A tryptophan on a helix near the target's C-terminus was the landmark of this site, where it met the nanobody's framework. The target was a cytoplasmic protein from Bacillales, or possibly one domain of it. All structures and outcomes here were computed from predicted interfaces, not measured.

Target: MKKFIELIIGDLESKKEYKAFMKKVNSLPKDYAFVFKKIQKYMWNFGYGFGEEILTLYELFEASAAEGKHVLDVTGEDVAAFADELMALSKLDGESECIVEQQVKIWTNKQ

Starting nanobody: QVQLQESGGGLVQPGSSLRLSCAASGFPFSFFSMHWVRQAPGKGPEWVSIIYGKSGNTNYATSVKGRFSISRDNPSKTLYLQMNSLRPEDSAVYYCARLNGGSLRLLLISGGLNYRGQGTQVTVSS

In silico complex, binder last:
Amino acid sequence: MKKFIELIIGDLESKKEYKAFMKKVNSLPKDYAFVFKKIQKYMWNFGYGFGEEILTLYELFEASAAEGKHVLDVTGEDVAAFADELMALSKLDGESECIVEQQVKIWTNKQ
Amino acid sequence: QVQLQESGGGLVQPGSSLRLSCAASGFPFSFFSMHWVRQAPGKGPEWVSIIYGKSGNTNYATSVKGRFSISRDNPSKTLYLQMNSLRPEDSAVYYCARLNGGSLRLLLISGGLNYRGQGTQVTVSS
Repeated sequence: MKKFIELIIGDLESKKEYKAFMKKVNSLPKDYAFVFKKIQKYMWNFGYGFGEEILTLYELFEASAAEGKHVLDVTGEDVAAFADELMALSKLDGESECIVEQQVKIWTNKQ
Repeated sequence: QVQLQESGGGLVQPGSSLRLSCAASGFPFSFFSMHWVRQAPGKGPEWVSIIYGKSGNTNYATSVKGRFSISRDNPSKTLYLQMNSLRPEDSAVYYCARLNGGSLRLLLISGGLNYRGQGTQVTVSS
């Protein structure tokens, strides 16, 4: 695990960020941490390592846990289908201008 | 935690250039796609540009293509927008933003996870 992370992530600064990130993941409620790691392993098989998709997943799980939701209420029963949606984040390059404009209309004042 | 702070706006004449900066903190900046969004008085927000975290690729709204250039410096966690050939219709508050992309379901679930700064005012006036 550690050697593969160094090979995937590369430099020492990214490795430190990954280690700090995994500490946050392990601080989630047990059901969330378990499902998170299953999704992470699934996505790794498709070449999705440490990046925007997995960081977005963490933020979603943190917020949902704070709201008292059960993890399957967030992902749905088909966790693999949910993970496929996460991986689609990087597929917005050419066809996403309409979706981005809709996101801009749904702004939040989070500071 | 997530903080974005824009700067570099001002009052300029048509045809002028400006460079906006955005200082980012509280998240792994280099991994995230970043956006510029602008809002003129009395109008809804308008998307301006994206730079992708993974590929470094860029894209622009048709209204600014060829005049504006987005860039980033990952070591300093800074996003930039170079604005050339400014027009009065470019007048707006400009926001640096981290927006969730992905599917409609993720947008609906994670809509509260979009972040922007306080904005910087750009006024193009003769």

Numbering runs sequentially along each chain, not by an antibody scheme. That tryptophan, target Trp107, lay against binder Val37, Tyr95 and Arg116. CDR1 covered target Phe50, Gly51, Glu52 and Leu55. CDR3 spread over target Leu60, Phe82, Glu85 and Gln103, while its Arg98 formed a salt bridge with target Glu59. Each variant was made from the best design so far, called the parent.

Scoring of Phe31Leu against the target placed it about level with the parent in predicted binding. In CDR1, leucine kept the ring's contacts with target Phe50 and Leu55 but lost Gly51, so a smaller hydrophobe seemed adequate. Elsewhere, binder Tyr52 gained a hydrogen bond to the backbone of target Gly94 and binder Lys54 a salt bridge to target Glu53, while binder Asn59 lost its hydrogen bond to target Glu97.

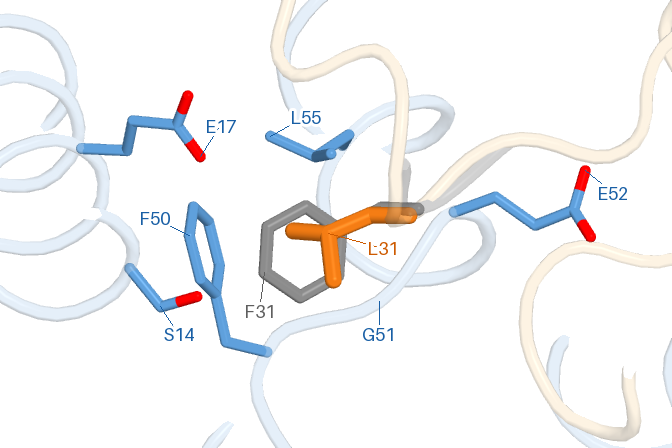
Phe31Leu near target Phe50, Gly51 and Leu55, with the old side chain gray, the new one orange and target residues blue. Dashes in these pictures mark polar contacts in a single prediction; the description keeps to bonds found in a majority of the models.

The predicted outcome of Gly112Glu was a loss. This CDR3 glycine had only grazed target Lys110, and the variant could not be placed reliably. Repulsion from nearby target Glu67 was one possible cause.

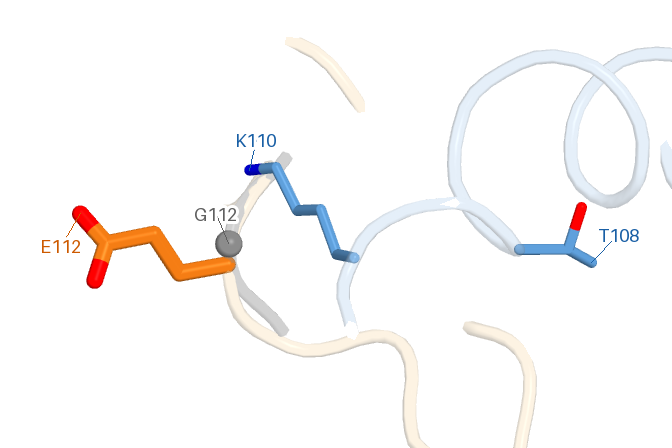
Gly112Glu beside target Thr108 and Lys110.

Predicted affinity for Gly101Thr/Gly112Arg stayed about the same. Both CDR3 glycines had made only marginal contact. Now threonine rested against target Val100 and arginine formed a salt bridge with target Glu67. Binder Asn114 also reached target Trp107, but binder Asn59 lost its hydrogen bond, and the additions brought no net benefit.

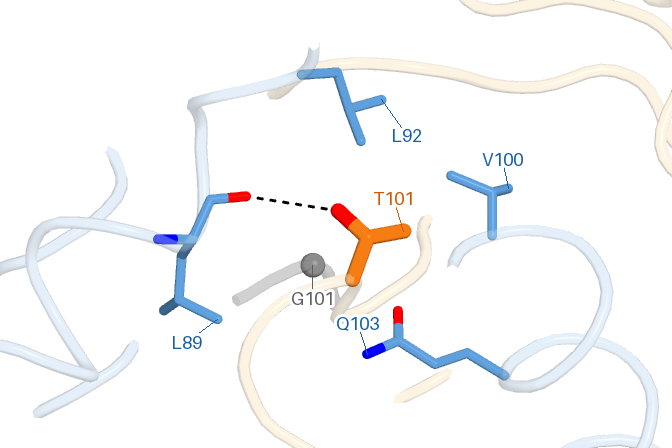
Gly101Thr among target Leu89, Leu92, Val100 and Gln103.

Gly112Arg/Tyr115Phe was computed to be roughly level with the parent. Arginine again paired with target Glu67, and binder Asn59 again lost its bond. In CDR3, Tyr115 had brushed target Glu59, whereas phenylalanine found no steady partner, suggesting that the hydroxyl mattered little.

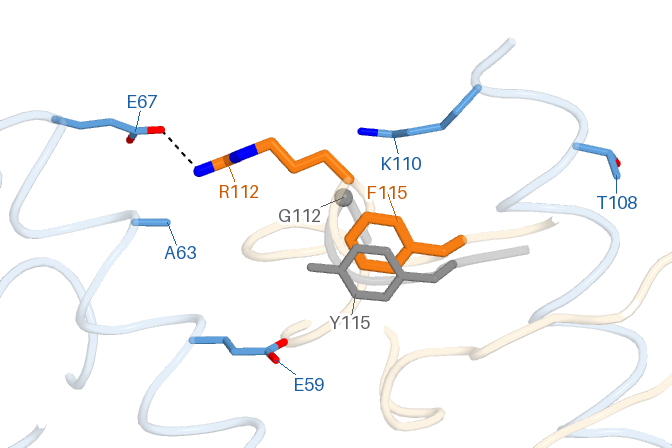
Gly112Arg/Tyr115Phe with target Glu59, Glu67 and Lys110.

For Phe31Asn, the modelled result was weaker engagement. The ring had covered target Phe50, Gly51 and Leu55, and no dependable binding mode emerged with asparagine. Since leucine had been tolerated, the likely problem was a small polar group facing a nonpolar patch.

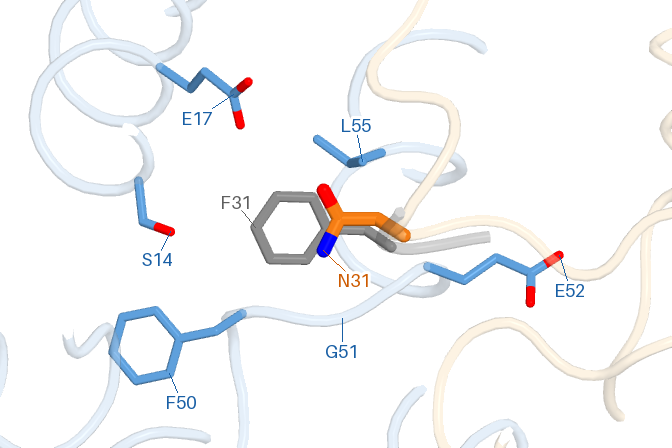
Phe31Asn near target Phe50, Gly51 and Leu55.

Predicted affinity for Phe31Tyr/Tyr52Lys went up, making it the new parent. Binder Tyr31 kept the old ring's contacts and added a hydrogen bond to target Glu17, as suits a hydroxyl at the polar edge of a hydrophobic patch. In CDR2, Lys52 lay against target Leu92, which tyrosine had only skimmed. Binder Gly101 gained a backbone hydrogen bond to target Gln103, while binder Asn59 lost its bond. Neither swap was tested alone, so the credit belonged to the pair.

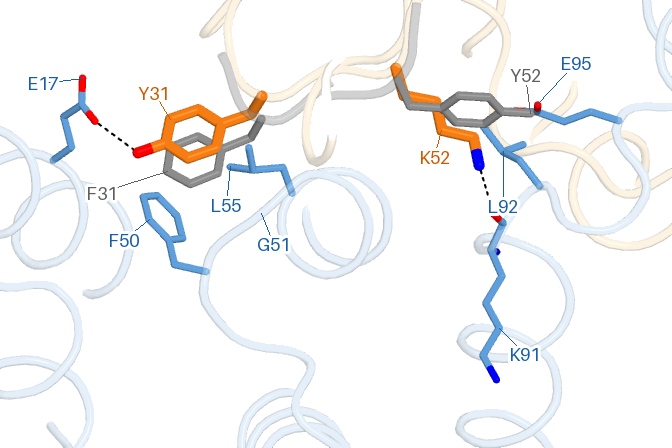
Phe31Tyr/Tyr52Lys with target Glu17, Phe50, Leu55 and Leu92.

The prediction placed Lys52Arg/Leu113Tyr below the parent. Arginine only brushed target Leu92, Asp93 and Ser96. In CDR3, Leu113 had sat against target Glu59 and Leu60, but tyrosine met Ala63 instead, perhaps because the ring did not fit the same space. Binder Tyr95 also lost target Trp107, and binder Leu107 lost target Ile106.

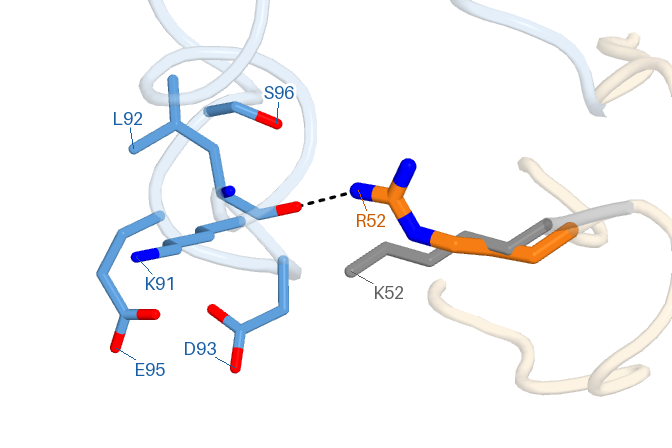
Lys52Arg beside target Leu92, Asp93 and Ser96.

The computed outcome of Phe32Leu/Leu107Gln was a large loss. CDR1's Phe32 had rested on target Glu52 and Leu55, and CDR3's Leu107 on target Gln103 and Ile106. Removing nonpolar surface from both loops plausibly hurt, but the modelled complex was too uncertain to show how.

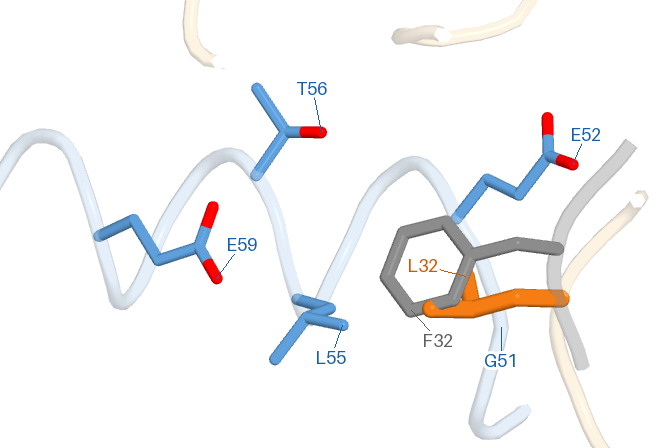
Phe32Leu near target Glu52, Leu55 and Thr56.

Expected affinity for Tyr31Arg/Lys52Asp fell sharply. The swaps removed the ring that bridged target Glu17 and the Phe50 patch, along with the lysine against target Leu92. No trustworthy placement resulted, so I could only infer that charge suited that patch poorly, or that aspartate was repelled by acids around target Asp93.

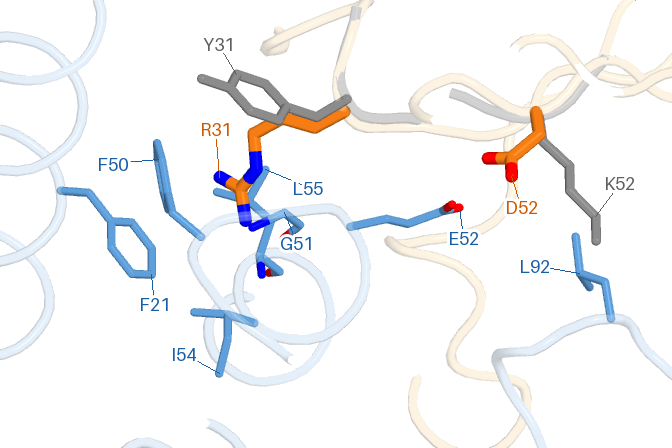
Tyr31Arg/Lys52Asp laid onto the parent's pose, with target Phe50, Leu55 and Leu92.

Scoring put Gly112Thr about even with the parent in predicted binding. Like glycine, threonine made only glancing contact with target Lys110. Binder Tyr95 lost target Trp107 and binder Gly101 lost its bond to target Gln103, without evident cost.

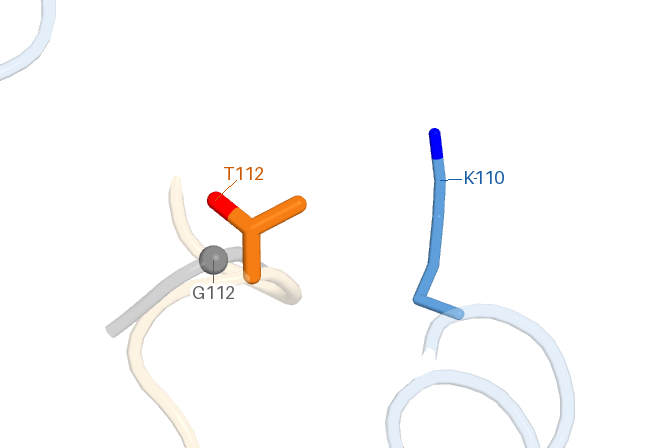
Gly112Thr beside target Lys110.

Gly101Tyr/Leu104Ile brought essentially no change in modelled engagement. Tyrosine traded the glycine's backbone bond for packing against target Val100 and Gln103. Isoleucine just reached target Leu89, where the CDR3 leucine had lacked a steady partner, and binder Asn114 met target Trp107. As with threonine, extra bulk at binder position 101 appeared merely tolerated.

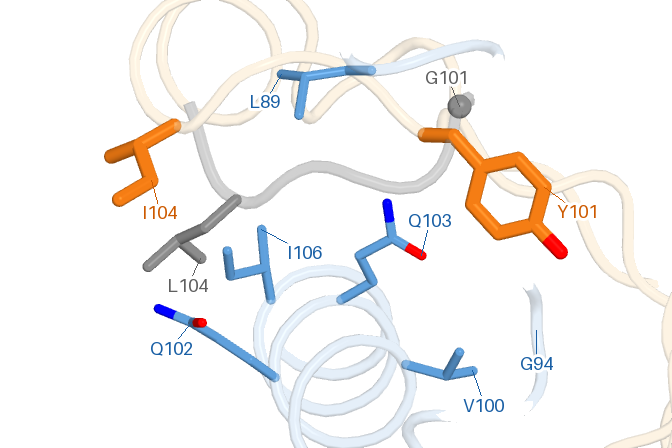
Gly101Tyr/Leu104Ile with target Leu89, Val100 and Gln103.

Predicted affinity for Leu108Tyr stayed about the same. Neither side chain at this CDR3 position held a lasting contact with the target, which probably explained the indifference. Binder Asn114 again picked up target Trp107 with no apparent benefit.

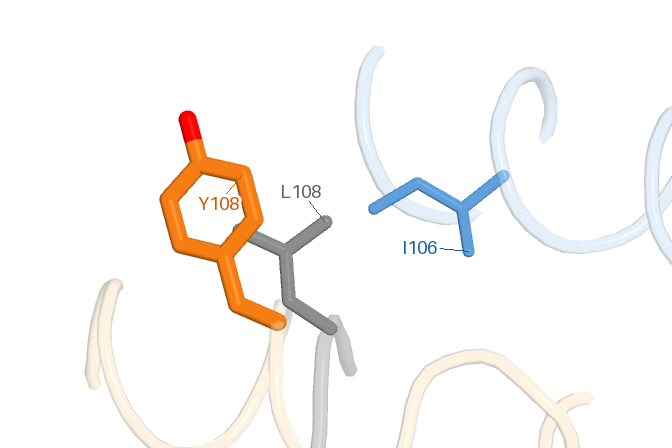
Leu108Tyr with target Ile106.

The prediction ranked Pro28Leu above the parent, and the swap was carried forward. In CDR1, proline had touched only target Leu55, while leucine also reached Glu17 and Phe50. This lone swap owned its gain, probably because the longer hydrophobe covered more of the patch that binder Tyr31 occupied.

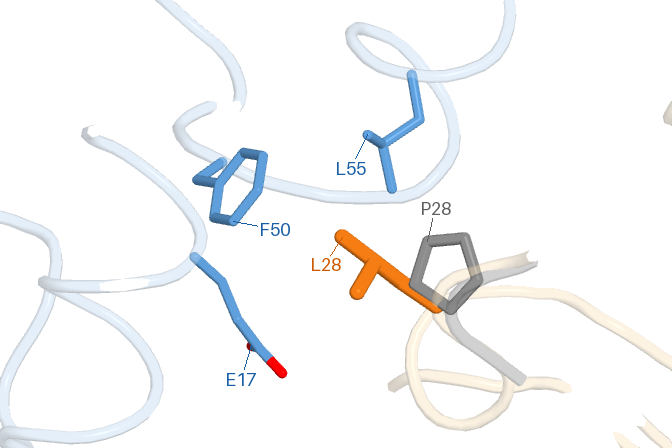
Pro28Leu with target Glu17, Phe50 and Leu55.

The computed outcome of Asn114Asp was little change. The CDR3 asparagine had skirted target Gln103 and Trp107. Aspartate hydrogen-bonded to Gln103 and made a backbone bond to target Gln111, but the cost of stripping water from a carboxylate may have cancelled these gains.

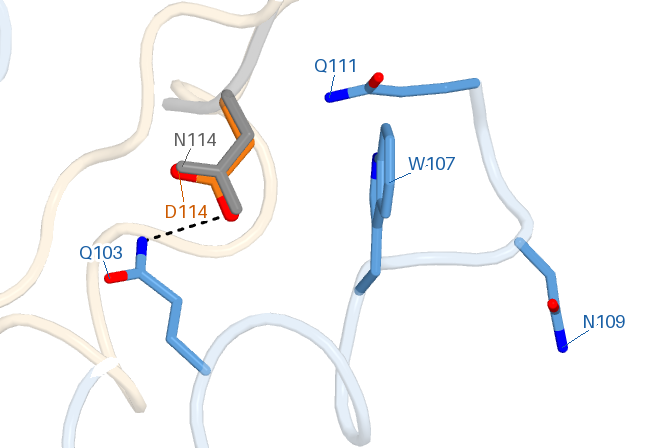
Asn114Asp near target Gln103, Trp107 and Gln111.

Predicted affinity for Phe32Lys/Tyr115Ser went down. Lysine kept contact with target Glu52 and hydrogen-bonded to Thr56, but gave up Leu55. Serine exchanged a faint contact with target Glu59 for one with Trp107. New packing by binder Pro45, Ile50 and Asn100 did not compensate. Losing the ring against target Leu55 was a plausible cause, though not an isolated one.

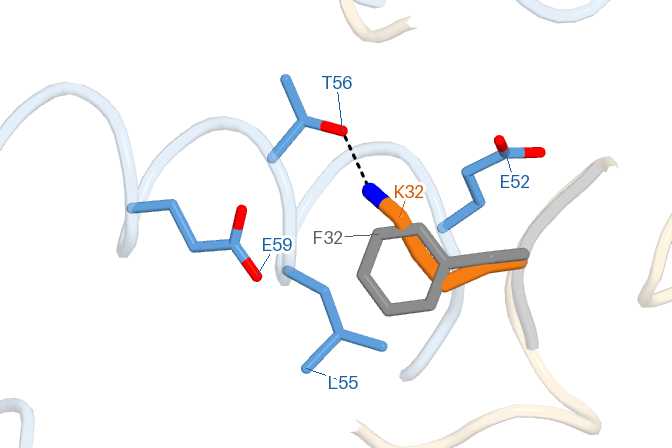
Phe32Lys among target Glu52, Leu55, Thr56 and Glu59.

Lys54Arg/Ile109Gly was modelled as roughly level with the parent. In CDR2, arginine lost the lysine's slight contact with target Gly47. In CDR3, glycine kept a backbone hydrogen bond to target Lys69 but shed isoleucine's packing against Leu60 and Val74, while binder Pro45 gained target Thr108. The contacts did not explain why losing that side chain cost so little.

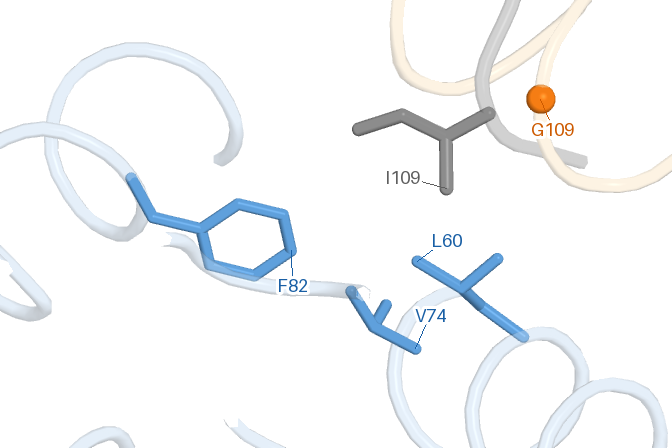
Ile109Gly with target Leu60, Val74 and Phe82.

The predicted outcome of Asn100Val/Gly112Leu was an improvement, and it became the parent. The binder's new CDR3 valine kept the backbone bond to target Gln103 and added packing against target Thr56, whose methyl group suits a small hydrophobe. Leucine lightly touched target Glu67 and Lys110, where glycine had no steady contact, and binder Leu106 gained target Glu85. The swaps' separate contributions remained unknown.

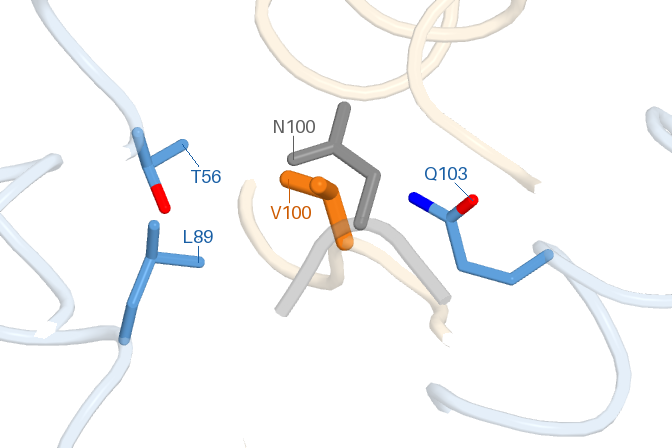
Asn100Val near target Thr56, Leu89 and Gln103.

Expected affinity for Ser33Asp/Leu113Val dropped. CDR1's Ser33 had hydrogen-bonded to target Glu52 through both backbone and side chain. Aspartate kept the backbone bond but put a negative charge against that glutamate. The shorter valine held target Glu59 but lost Leu60. Binder Tyr95 also lost target Trp107, although binder Leu28 regained target Phe50. Repulsion, reduced packing or both could have been responsible.

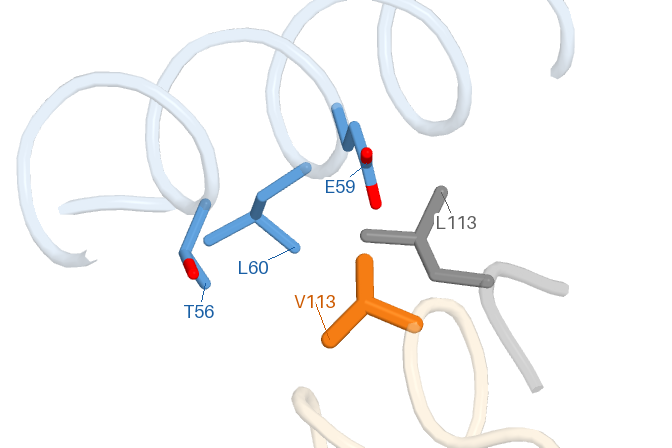
Leu113Val beside target Thr56, Glu59 and Leu60.

The best design overall carried Pro28Leu/Phe31Tyr/Tyr52Lys/Asn100Val/Gly112Leu. It ranked far above the start in predicted binding, with moderate confidence in its modelled interface.

Final nanobody: QVQLQESGGGLVQPGSSLRLSCAASGFLFSYFSMHWVRQAPGKGPEWVSIIKGKSGNTNYATSVKGRFSISRDNPSKTLYLQMNSLRPEDSAVYYCARLVGGSLRLLLISGLLNYRGQGTQVTVSS

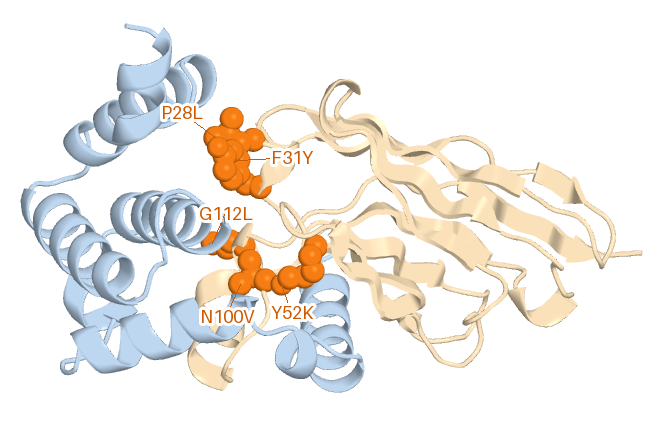
The final complex, with the target pale blue, the binder pale orange and side chains that differ from the start as orange spheres.

Taken together, the predictions favored hydrophobic cover around target Phe50 and Leu55, supplied by binder Leu28, Tyr31 and Phe32, with the tyrosine also bonding to target Glu17. The target's acids had neutral donors or positive partners: binder Ser33 for Glu52, binder Arg98 for Glu59, and binder Ser103 and Arg105 for Glu85. In CDR3, binder Val100, Leu106, Leu107 and Leu113 offered aliphatic packing against target Thr56, Phe82, Gln103 and Leu60, respectively. Binder Lys52, favored only as part of a pair, ended up bonded to the backbone of target Ser90. The framework contacts along target Val100, Val104 and Trp107 came mostly from nonpolar and aromatic residues, which were never swapped.

The predictions disfavored asparagine at binder position 31 and glutamate at 112. Paired swaps also argued, less directly, against replacing binder Phe32 or Leu113, making binder Leu107 polar, or placing arginine at 31 or 52 or aspartate at 33 or 52. Binder positions 54, 101, 104, 108, 109 and 114 tolerated the swaps tried, and an extra hydrogen bond or salt bridge was no guarantee of better predicted binding.